A phenylalanine lies exposed on a strand of the target, an MSP (major sperm protein) domain-containing protein from Ditylenchus destructor. It offers a nonpolar resting place to the binder, a three-helix miniprotein of 77 residues. All structures here are computed, and every effect on binding is a prediction, not a measurement.

Target sequence: MSLAVIPPAVEVAASGGVTTHRLFSLSAKRLAFKVKSTNNDHYSVNPVYGFIEPTQSAILEVTRLEGPPTKPPGDRLVIQYLEVGADVTDATELFKRGSPPHVKVALIATKKPPGRRY

Starting binder: NLSKEIKKLEKKLDKRQDEVREEYEKNGKNSPKAKRALERFFKQLRKVYLARGSKQGLSKKSIDEAEEQLEEQAKKQ

Predicted starting complex, target first:
């Protein structure tokens, strides 16, 4: 409901690479977020937890580790978020319970070089 | 050059984000003005994605996946 991410899909070499994403707050309130991957063997994220002040954005780095190309149903980042007060300084406990809202990023690993424009 | 154009598009995206927040505060998130500001934000987000993708040479398959995810993000608003 109150978070957007760009790019919402990335293509990376299966052998490795880094992608950068921006998380935009679409809330008048402060957001906390947690970033998960459906494939922790081949992707790592930085940061895992963070905060976004109203009208601001955050930067997320995703590192692809060597592994096989993307298999169905595909790999995703899942970025959970919650509205929080200004007094919250530690996001780690916030995401242990419930079903917080989230947005997803498609992660596509290929053996071909990224290459052709459309 | 293309890097300059992408930076311009990203600055406009920041402006569209601010417009969404301002409309939420003034008129509420369900107001027609807030919904139009949100539509403009996602339209700009798509422009930034496509401009960055053209610099990188993304495949049609990747672009199709991105369009699907952008539609999902917009629906959640």
């Amino acid at each position: 409901m109150s978070l957007a991410v760009i790019p919402p899909a990335v293509e990376v070499a299966a052998s490795g690479g880094v992608t950068t994403h921006r998380l935009f707050s679409l809330s008048a309130k402060r957001l906390a977020f947690k970033v998960k991957s459906t494939n922790n063997d081949h992707y790592s994220v930085n940061p895992v937890y963070g905060f976004i002040e109203p009208t601001q954005s955050a930067i997320l780095e995703v590192t692809r580790l060597e592994g096989p190309p993307t298999k169905p149903p595909g790999d995703r980042l899942v970025i959970q978020y919650l509205e929080v007060g200004a007094d919250v300084t530690d996001a780690t406990e916030l995401f242990k319970r419930g079903s917080p809202p989230h947005v997803k990023v498609a992660l596509i690993a290929t053996k071909k070089p990224p290459g052709r424009r459309y | 050059n293309l890097s300059k154009e992408i930076k311009k598009l990203e600055k406009k995206l920041d402006k569209r984000q601010d417009e969404v927040r301002e409309e939420y505060e003034k008129n509420g998130k369900n107001s027609p003005k807030a919904k139009r500001a949100l539509e403009r934000f996602f339209k700009q987000l798509r422009k930034v994605y496509l401009a960055r993708g053209s610099k990188q040479g993304l495949s049609k398959k990747s672009i199709d996946e991105a369009e699907e995810q952008l539609e999902e993000q917009a629906k959640k608003q």

That phenylalanine is target F24. In the starting model, binder helices 1 and 2 cover it and nearby L26, helix 2 extends across target I6, P7 and P8, and helix 3 reaches target R76 and V103. Each candidate is compared with the working design, the best so far. Mutations always refer to the binder.

## Candidate 1

What happens with K29→L in a loop and Q73→W in helix 3?

Result: The pair is predicted to be severely damaging. K29 only grazes target M1, whereas Q73 rests on target A4 and V103 and hydrogen-bonds to the V5 backbone. Tryptophan may be too bulky there, but the candidate has no reliable pose to check.

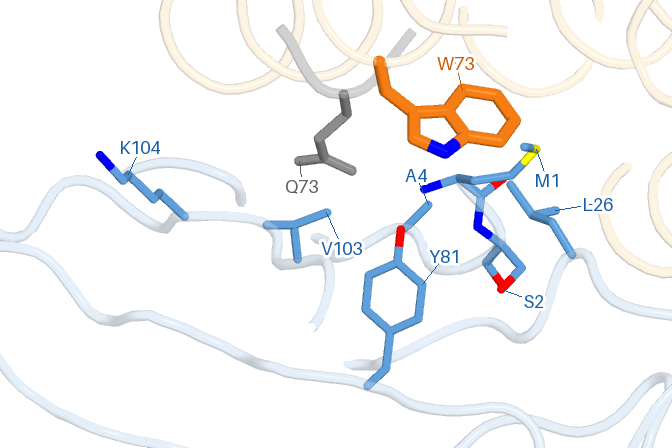
Q73→W overlaid near target A4 and V103, with the old side chain gray, the new one orange and target residues blue. In every panel, a dashed line is a polar contact in that particular model; the text goes by what most predictions agree on, which may be fewer bonds.

## Candidate 2

How do Y24→K in helix 1 and S59→G in a loop fare?

Result: They are predicted to be tolerated, and the working design stays. Lysine hydrogen-bonds to the backbone of target L26, which tyrosine only brushed, and helix 1 gains packing on target L26 and A28. Glycine loses serine's hydrogen bond to target E11, so gains and losses may cancel.

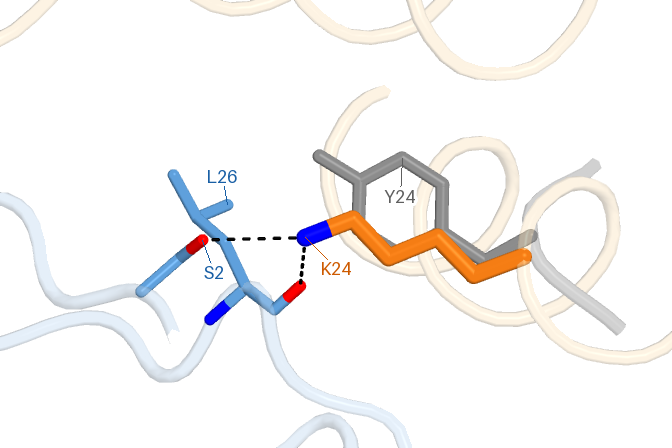
Y24→K beside target S2 and L26.

## Candidate 3

What follows from F41→M in helix 2, E65→R in helix 3 and Q77→G at the tail?

Result: Severe damage is predicted, and the binder docks differently. Position 41 leaves target A4, F24 and L26 for I6 and P8, while the tail leaves target M1. Arginine cannot keep E65's salt bridge to target R76 and might repel it.

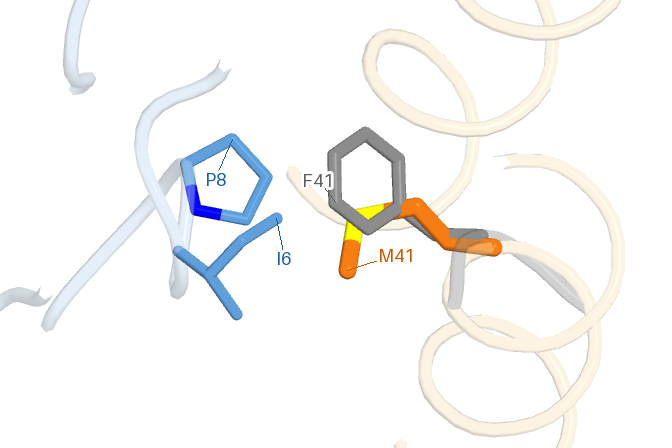
F41→M superimposed near target I6 and P8.

## Candidate 4

What do Q73→M and K76→Q do in helix 3?

Result: They are predicted to be highly damaging, leaving no dependable pose. Methionine lacks the amide with which Q73 can bond to the target V5 backbone. K76's hydrogen bonds to the backbone of target M1 and H102 are also at stake, so either mutation could be responsible.

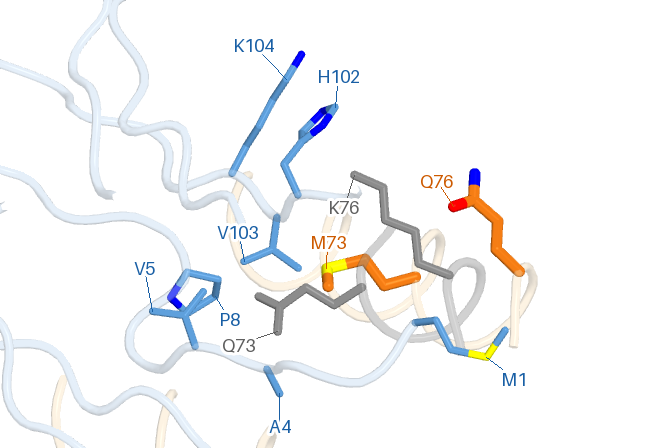
Q73→M and K76→Q overlaid near target V5, H102 and V103.

## Candidate 5

How does the binder take L13→A in helix 1 with L58→F in a loop?

Result: This combination is predicted to be damaging. Alanine still touches target F24, though it offers less surface than leucine. Phenylalanine settles on target V10 and E11, and binder R52 gains contacts with target P7 and T20. Meanwhile binder Q17 loses target T55 and binder F42 loses L26, losses that may outweigh the gains.

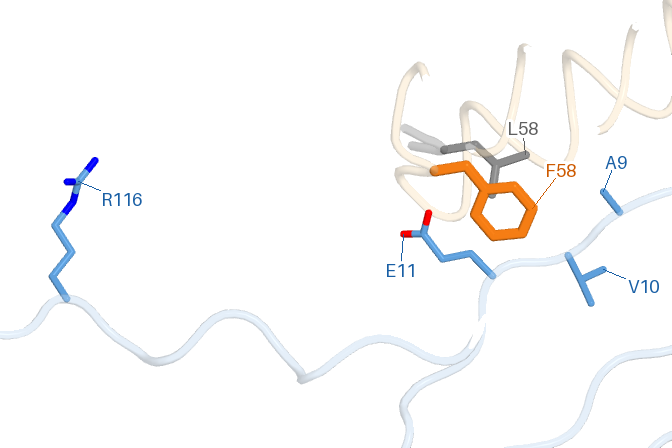
L58→F beside target V10 and E11.

## Candidate 6

What comes of Y24→F in helix 1 with Q73→M in helix 3?

Result: The pair is predicted to be advantageous, and both enter the working design. Binder position 24 now packs against target L26. Methionine trades the backbone hydrogen bond for packing on target V5 while keeping A4 and V103, a plausible fit for a flexible nonpolar chain. In hindsight, K76→Q looks the likelier problem in candidate 4.

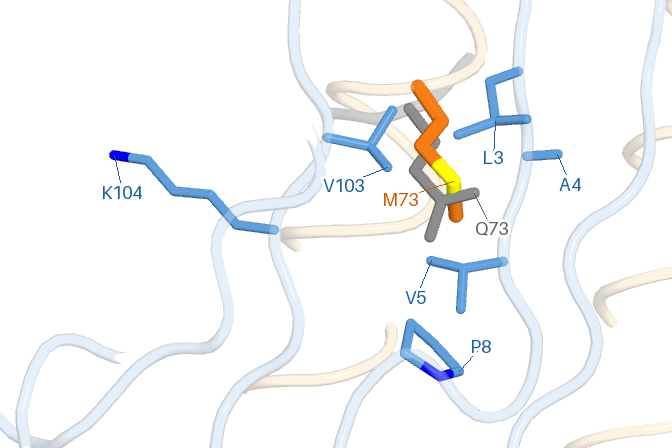
Q73→M among target A4, V5 and V103.

## Candidate 7

What is the effect of Y49→M in helix 2 and Q77→E at the tail?

Result: The prediction is severe damage, with a changed pose. Position 49 moves from target I6, P7 and P8 to F24, and the tail lands on P7. Aromatic rings stack well against prolines, so losing tyrosine may remove an anchor.

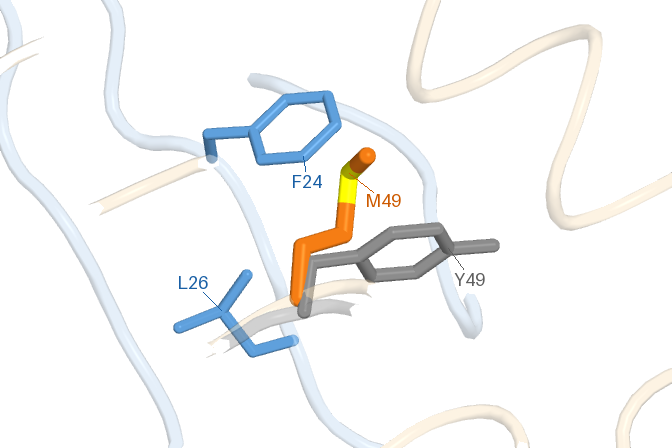
Y49→M superimposed near target F24 and L26.

## Candidate 8

How do Q56→L in helix 2 and S62→R and E65→Q in helix 3 fare together?

Result: They are predicted to be very damaging, and no convincing complex forms. Q56 has no lasting target contact to lose. Arginine may crowd the place where S62 meets target E11, and glutamine lacks the charge for a salt bridge with target R76.

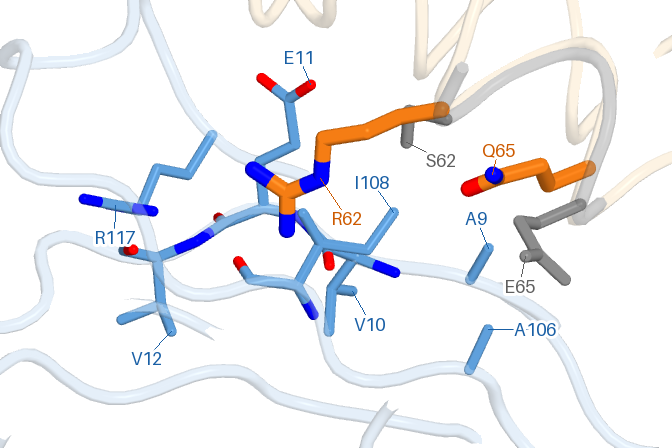
S62→R and E65→Q overlaid near target E11, A106 and I108.

## Candidate 9

What happens with E10→Y and R21→H in helix 1 and E65→D in helix 3?

Result: The set is predicted to be damaging, and the binder reorients. Tyrosine finds target M1 and L26, while position 21 leaves target T55 for P8 and the K104 to A106 stretch. Aspartate holds no steady contact. It may be too short to reach target R76, though the new pose clouds that reading.

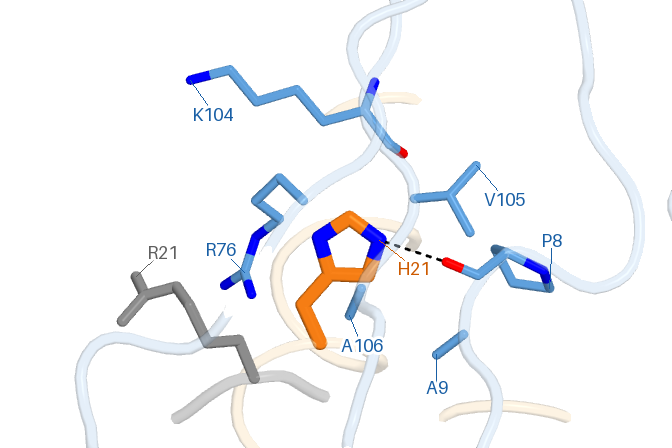
R21→H superimposed near target P8, K104 and A106.

## Candidate 10

What do Y49→F in helix 2 and E65→W in helix 3 bring?

Result: Heavy damage is predicted, with no trustworthy pose. Phenylalanine keeps a ring for target I6, P7 and P8. Tryptophan is the more drastic change, replacing the acidic partner of target R76 with a large neutral group.

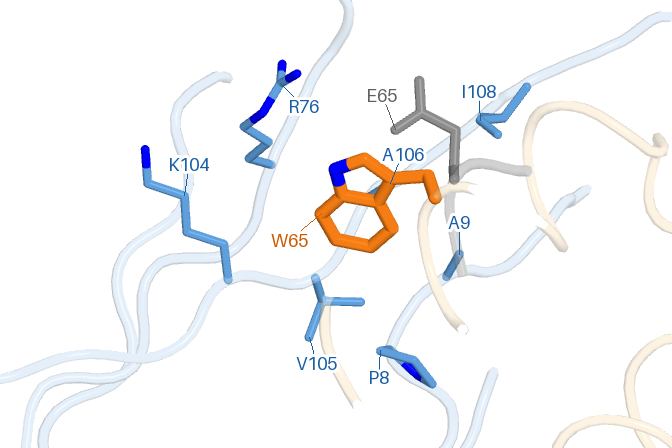
E65→W near target R76, A106 and I108.

## Candidate 11

How does helix 2 respond to F41→Q and F42→Y?

Result: These mutations are predicted to be strongly damaging. The original rings share target A4 and L26, with F41 also on target F24. In the altered pose, glutamine moves to target V5, I6 and P8, and tyrosine has no lasting contact. Polar groups probably suit the original greasy patch poorly.

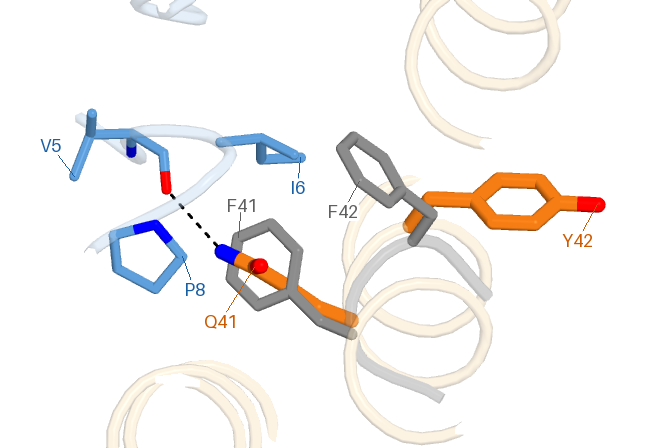
F41→Q and F42→Y superimposed near target V5, I6 and P8.

## Candidate 12

What follows from Q17→R and R21→I in helix 1 with L45→Y in helix 2?

Result: The trio is predicted to be severely damaging. Isoleucine adds packing on target L26 to A28, but the new arginine brings positive charge close to target R22. Tyrosine leaves target F24 and reaches V5 and P8, while binder F42 loses target A4 and binder L70 loses P8. Repulsion and crowding may both contribute.

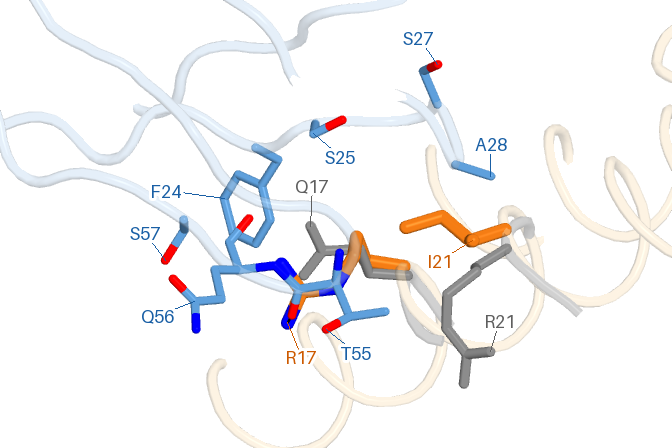
Q17→R and R21→I near target F24, A28, T55 and Q56.

## Candidate 13

What about A66→G and L70→I in helix 3?

Result: Together they are predicted to be advantageous, and both are carried forward. Isoleucine keeps leucine's contact with target P8, while glycine only skims P8 and A9. Binder L58 and the S59 backbone gain contacts with target E11, although binder L45 loses target F24. The smaller residue may let the loop settle closer.

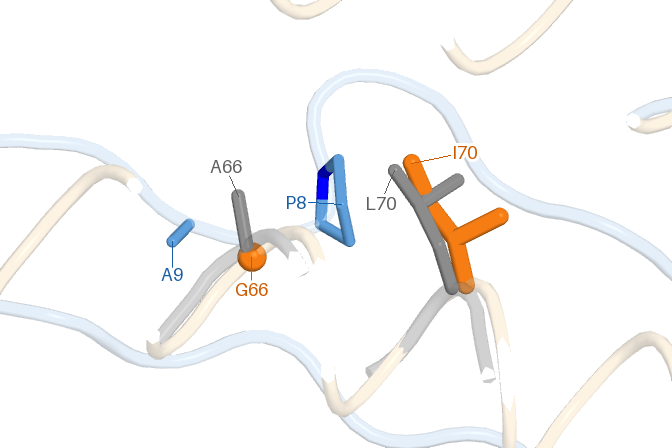
A66→G and L70→I beside target P8 and A9.

## Candidate 14

How do R21→Y in helix 1 and Y49→W in helix 2 fare?

Result: A damaging effect is predicted, along with a different pose. Position 21 moves from target T55 to R76, A106 and I108. Position 49 leaves the target prolines for F24, L26 and T55. The new rings find partners, but apparently in a less favorable arrangement.

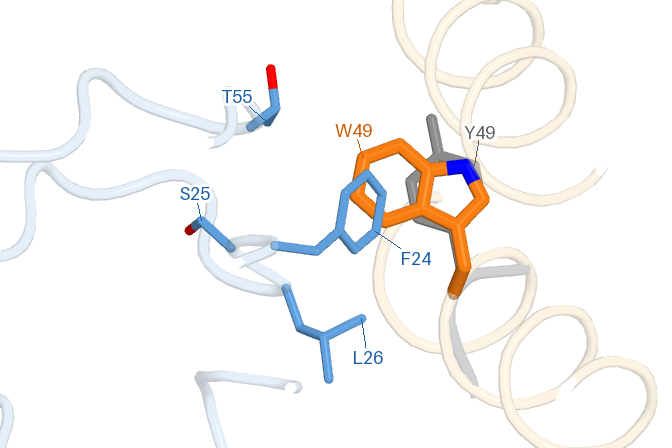
Y49→W superimposed near target F24, L26 and T55.

## Candidate 15

What comes of L13→R in helix 1 and K76→R in helix 3?

Result: They are predicted to be highly damaging, and the pose becomes uncertain. A positive charge replaces the leucine on target F24, not far from target R22. Arginine at 76 keeps lysine's charge, but its broader tip may fit the target H102 backbone less well.

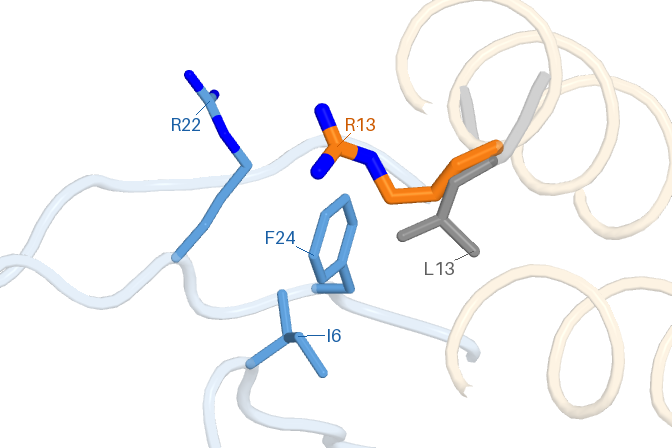
L13→R near target R22 and F24.

## Candidate 16

What happens with L38→I in helix 2 and S62→A and G66→Y in helix 3?

Result: Substantial damage is predicted. Position 38 loses target L26, and alanine cannot keep serine's hydrogen bond to target E11. Tyrosine packs on target P8 but may wedge helix 3 outward. Binder F24 gains contacts with target L26 and T55, apparently too little to compensate.

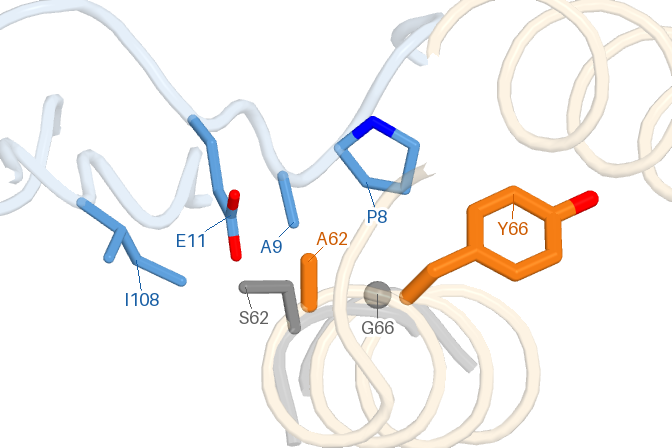
S62→A and G66→Y near target P8, A9 and E11.

## Candidate 17

What do F41→H and R52→Q in helix 2 do alongside G57→A in a loop?

Result: They are predicted to be severely damaging, with no credible pose. R52 and G57 touch the target only lightly, whereas F41 lies on target A4, F24 and L26. Histidine's polarity is one suspect, and alanine could also strain a turn that relies on glycine.

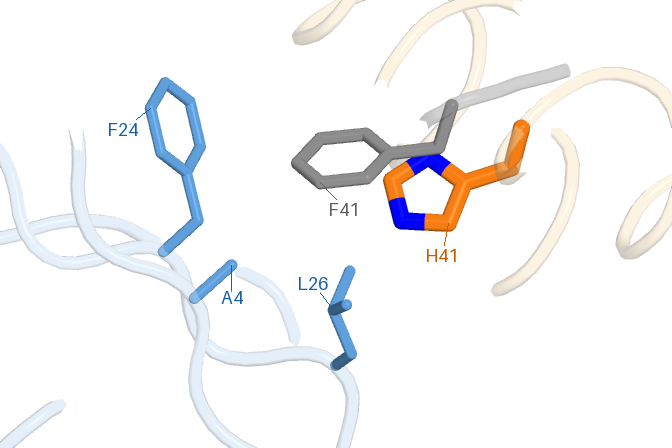
F41→H overlaid near target A4, F24 and L26.

## Candidate 18

How do Q17→L and F24→L in helix 1 fare with R52→W in helix 2?

Result: The three are predicted to be advantageous and join the working design. L17 gives up backbone hydrogen bonds to target S25 and Q56 but packs on target F24, T55 and Q56. L24 adds target A28 to S27, and tryptophan covers target P7 and V10 where arginine made glancing contact. Binder L45 regains target F24, while binder F41 loses A4. Broader nonpolar packing is a likely explanation.

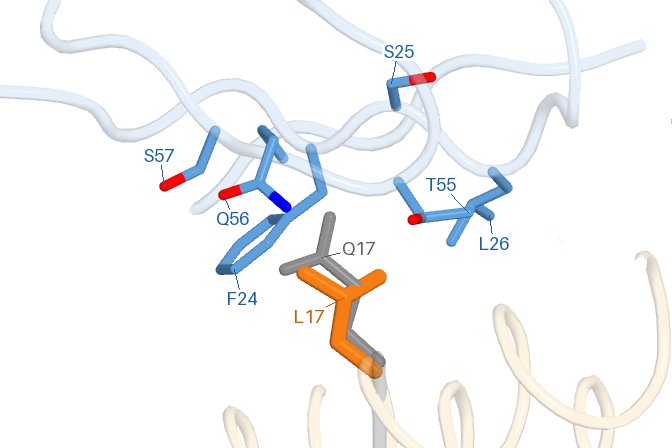
Q17→L among target F24, T55 and Q56.

## Candidate 19

What follows from Y49→F in helix 2 with S62→T and Q69→F in helix 3?

Result: The set is predicted to be tolerated, leaving the working design unchanged. F49 keeps target I6, P7 and P8, which points to E65→W as the trouble in candidate 10. Threonine keeps the hydrogen bond to target E11 and adds A9 and I108. F69 leaves target P8 for R76 and K104 to A106, and binder E72 gains a salt bridge with K104. Why these additions bring no clear gain is unexplained.

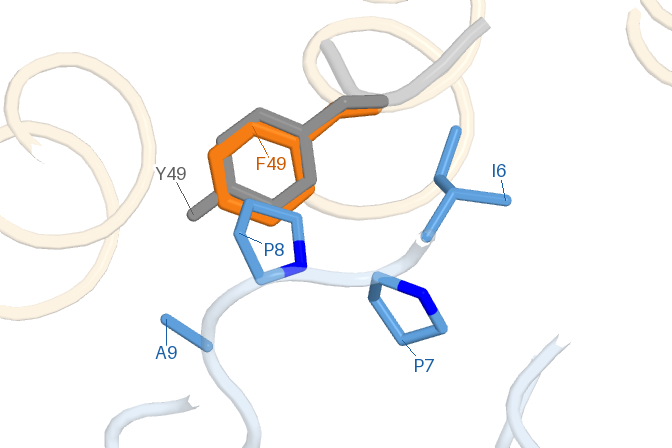
Y49→F against target I6, P7 and P8.

## What this target wants

Candidate 18 is the best design, predicted to be far better than the start and to have a confidently modelled interface. It carries Q17→L, Y24→L, R52→W, A66→G, L70→I and Q73→M.

Final binder: NLSKEIKKLEKKLDKRLDEVREELEKNGKNSPKAKRALERFFKQLRKVYLAWGSKQGLSKKSIDEGEEQIEEMAKKQ

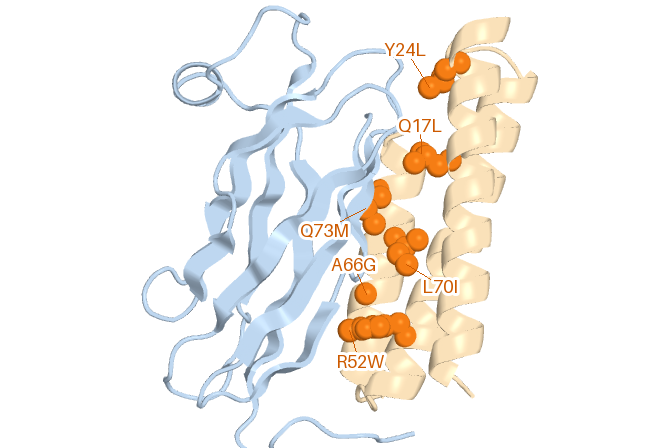
The final complex, with the target pale blue, the binder pale orange and side chains that differ from the start as orange spheres.

Because mutations came in groups, preferences at single positions are inferences. The predictions favor a broad nonpolar face: binder L13, L17, F41 and L45 around target F24, binder L38 and F42 on target L26, and binder L24 on target S27 and A28. Along the target's I6 to V10 stretch, they favor tyrosine or phenylalanine at binder 49, tryptophan at 52, a tiny residue at 66 and an aliphatic one at 70. Methionine at 73 suits target A4, V5 and V103.

Around that face, the models favor keeping binder E65 paired with target R76, binder K76 at the target H102 backbone, and a small hydroxyl side chain at binder 62 for target E11. The salt bridge from binder D14 to target R22 persists but is untested.

The predictions argue against positive charge at binder 13 or 17, polar replacements at 41 and 42, and large rings at 45, 66 or 73. They also disfavor replacing E65, or accepting new contacts at the cost of the established pose.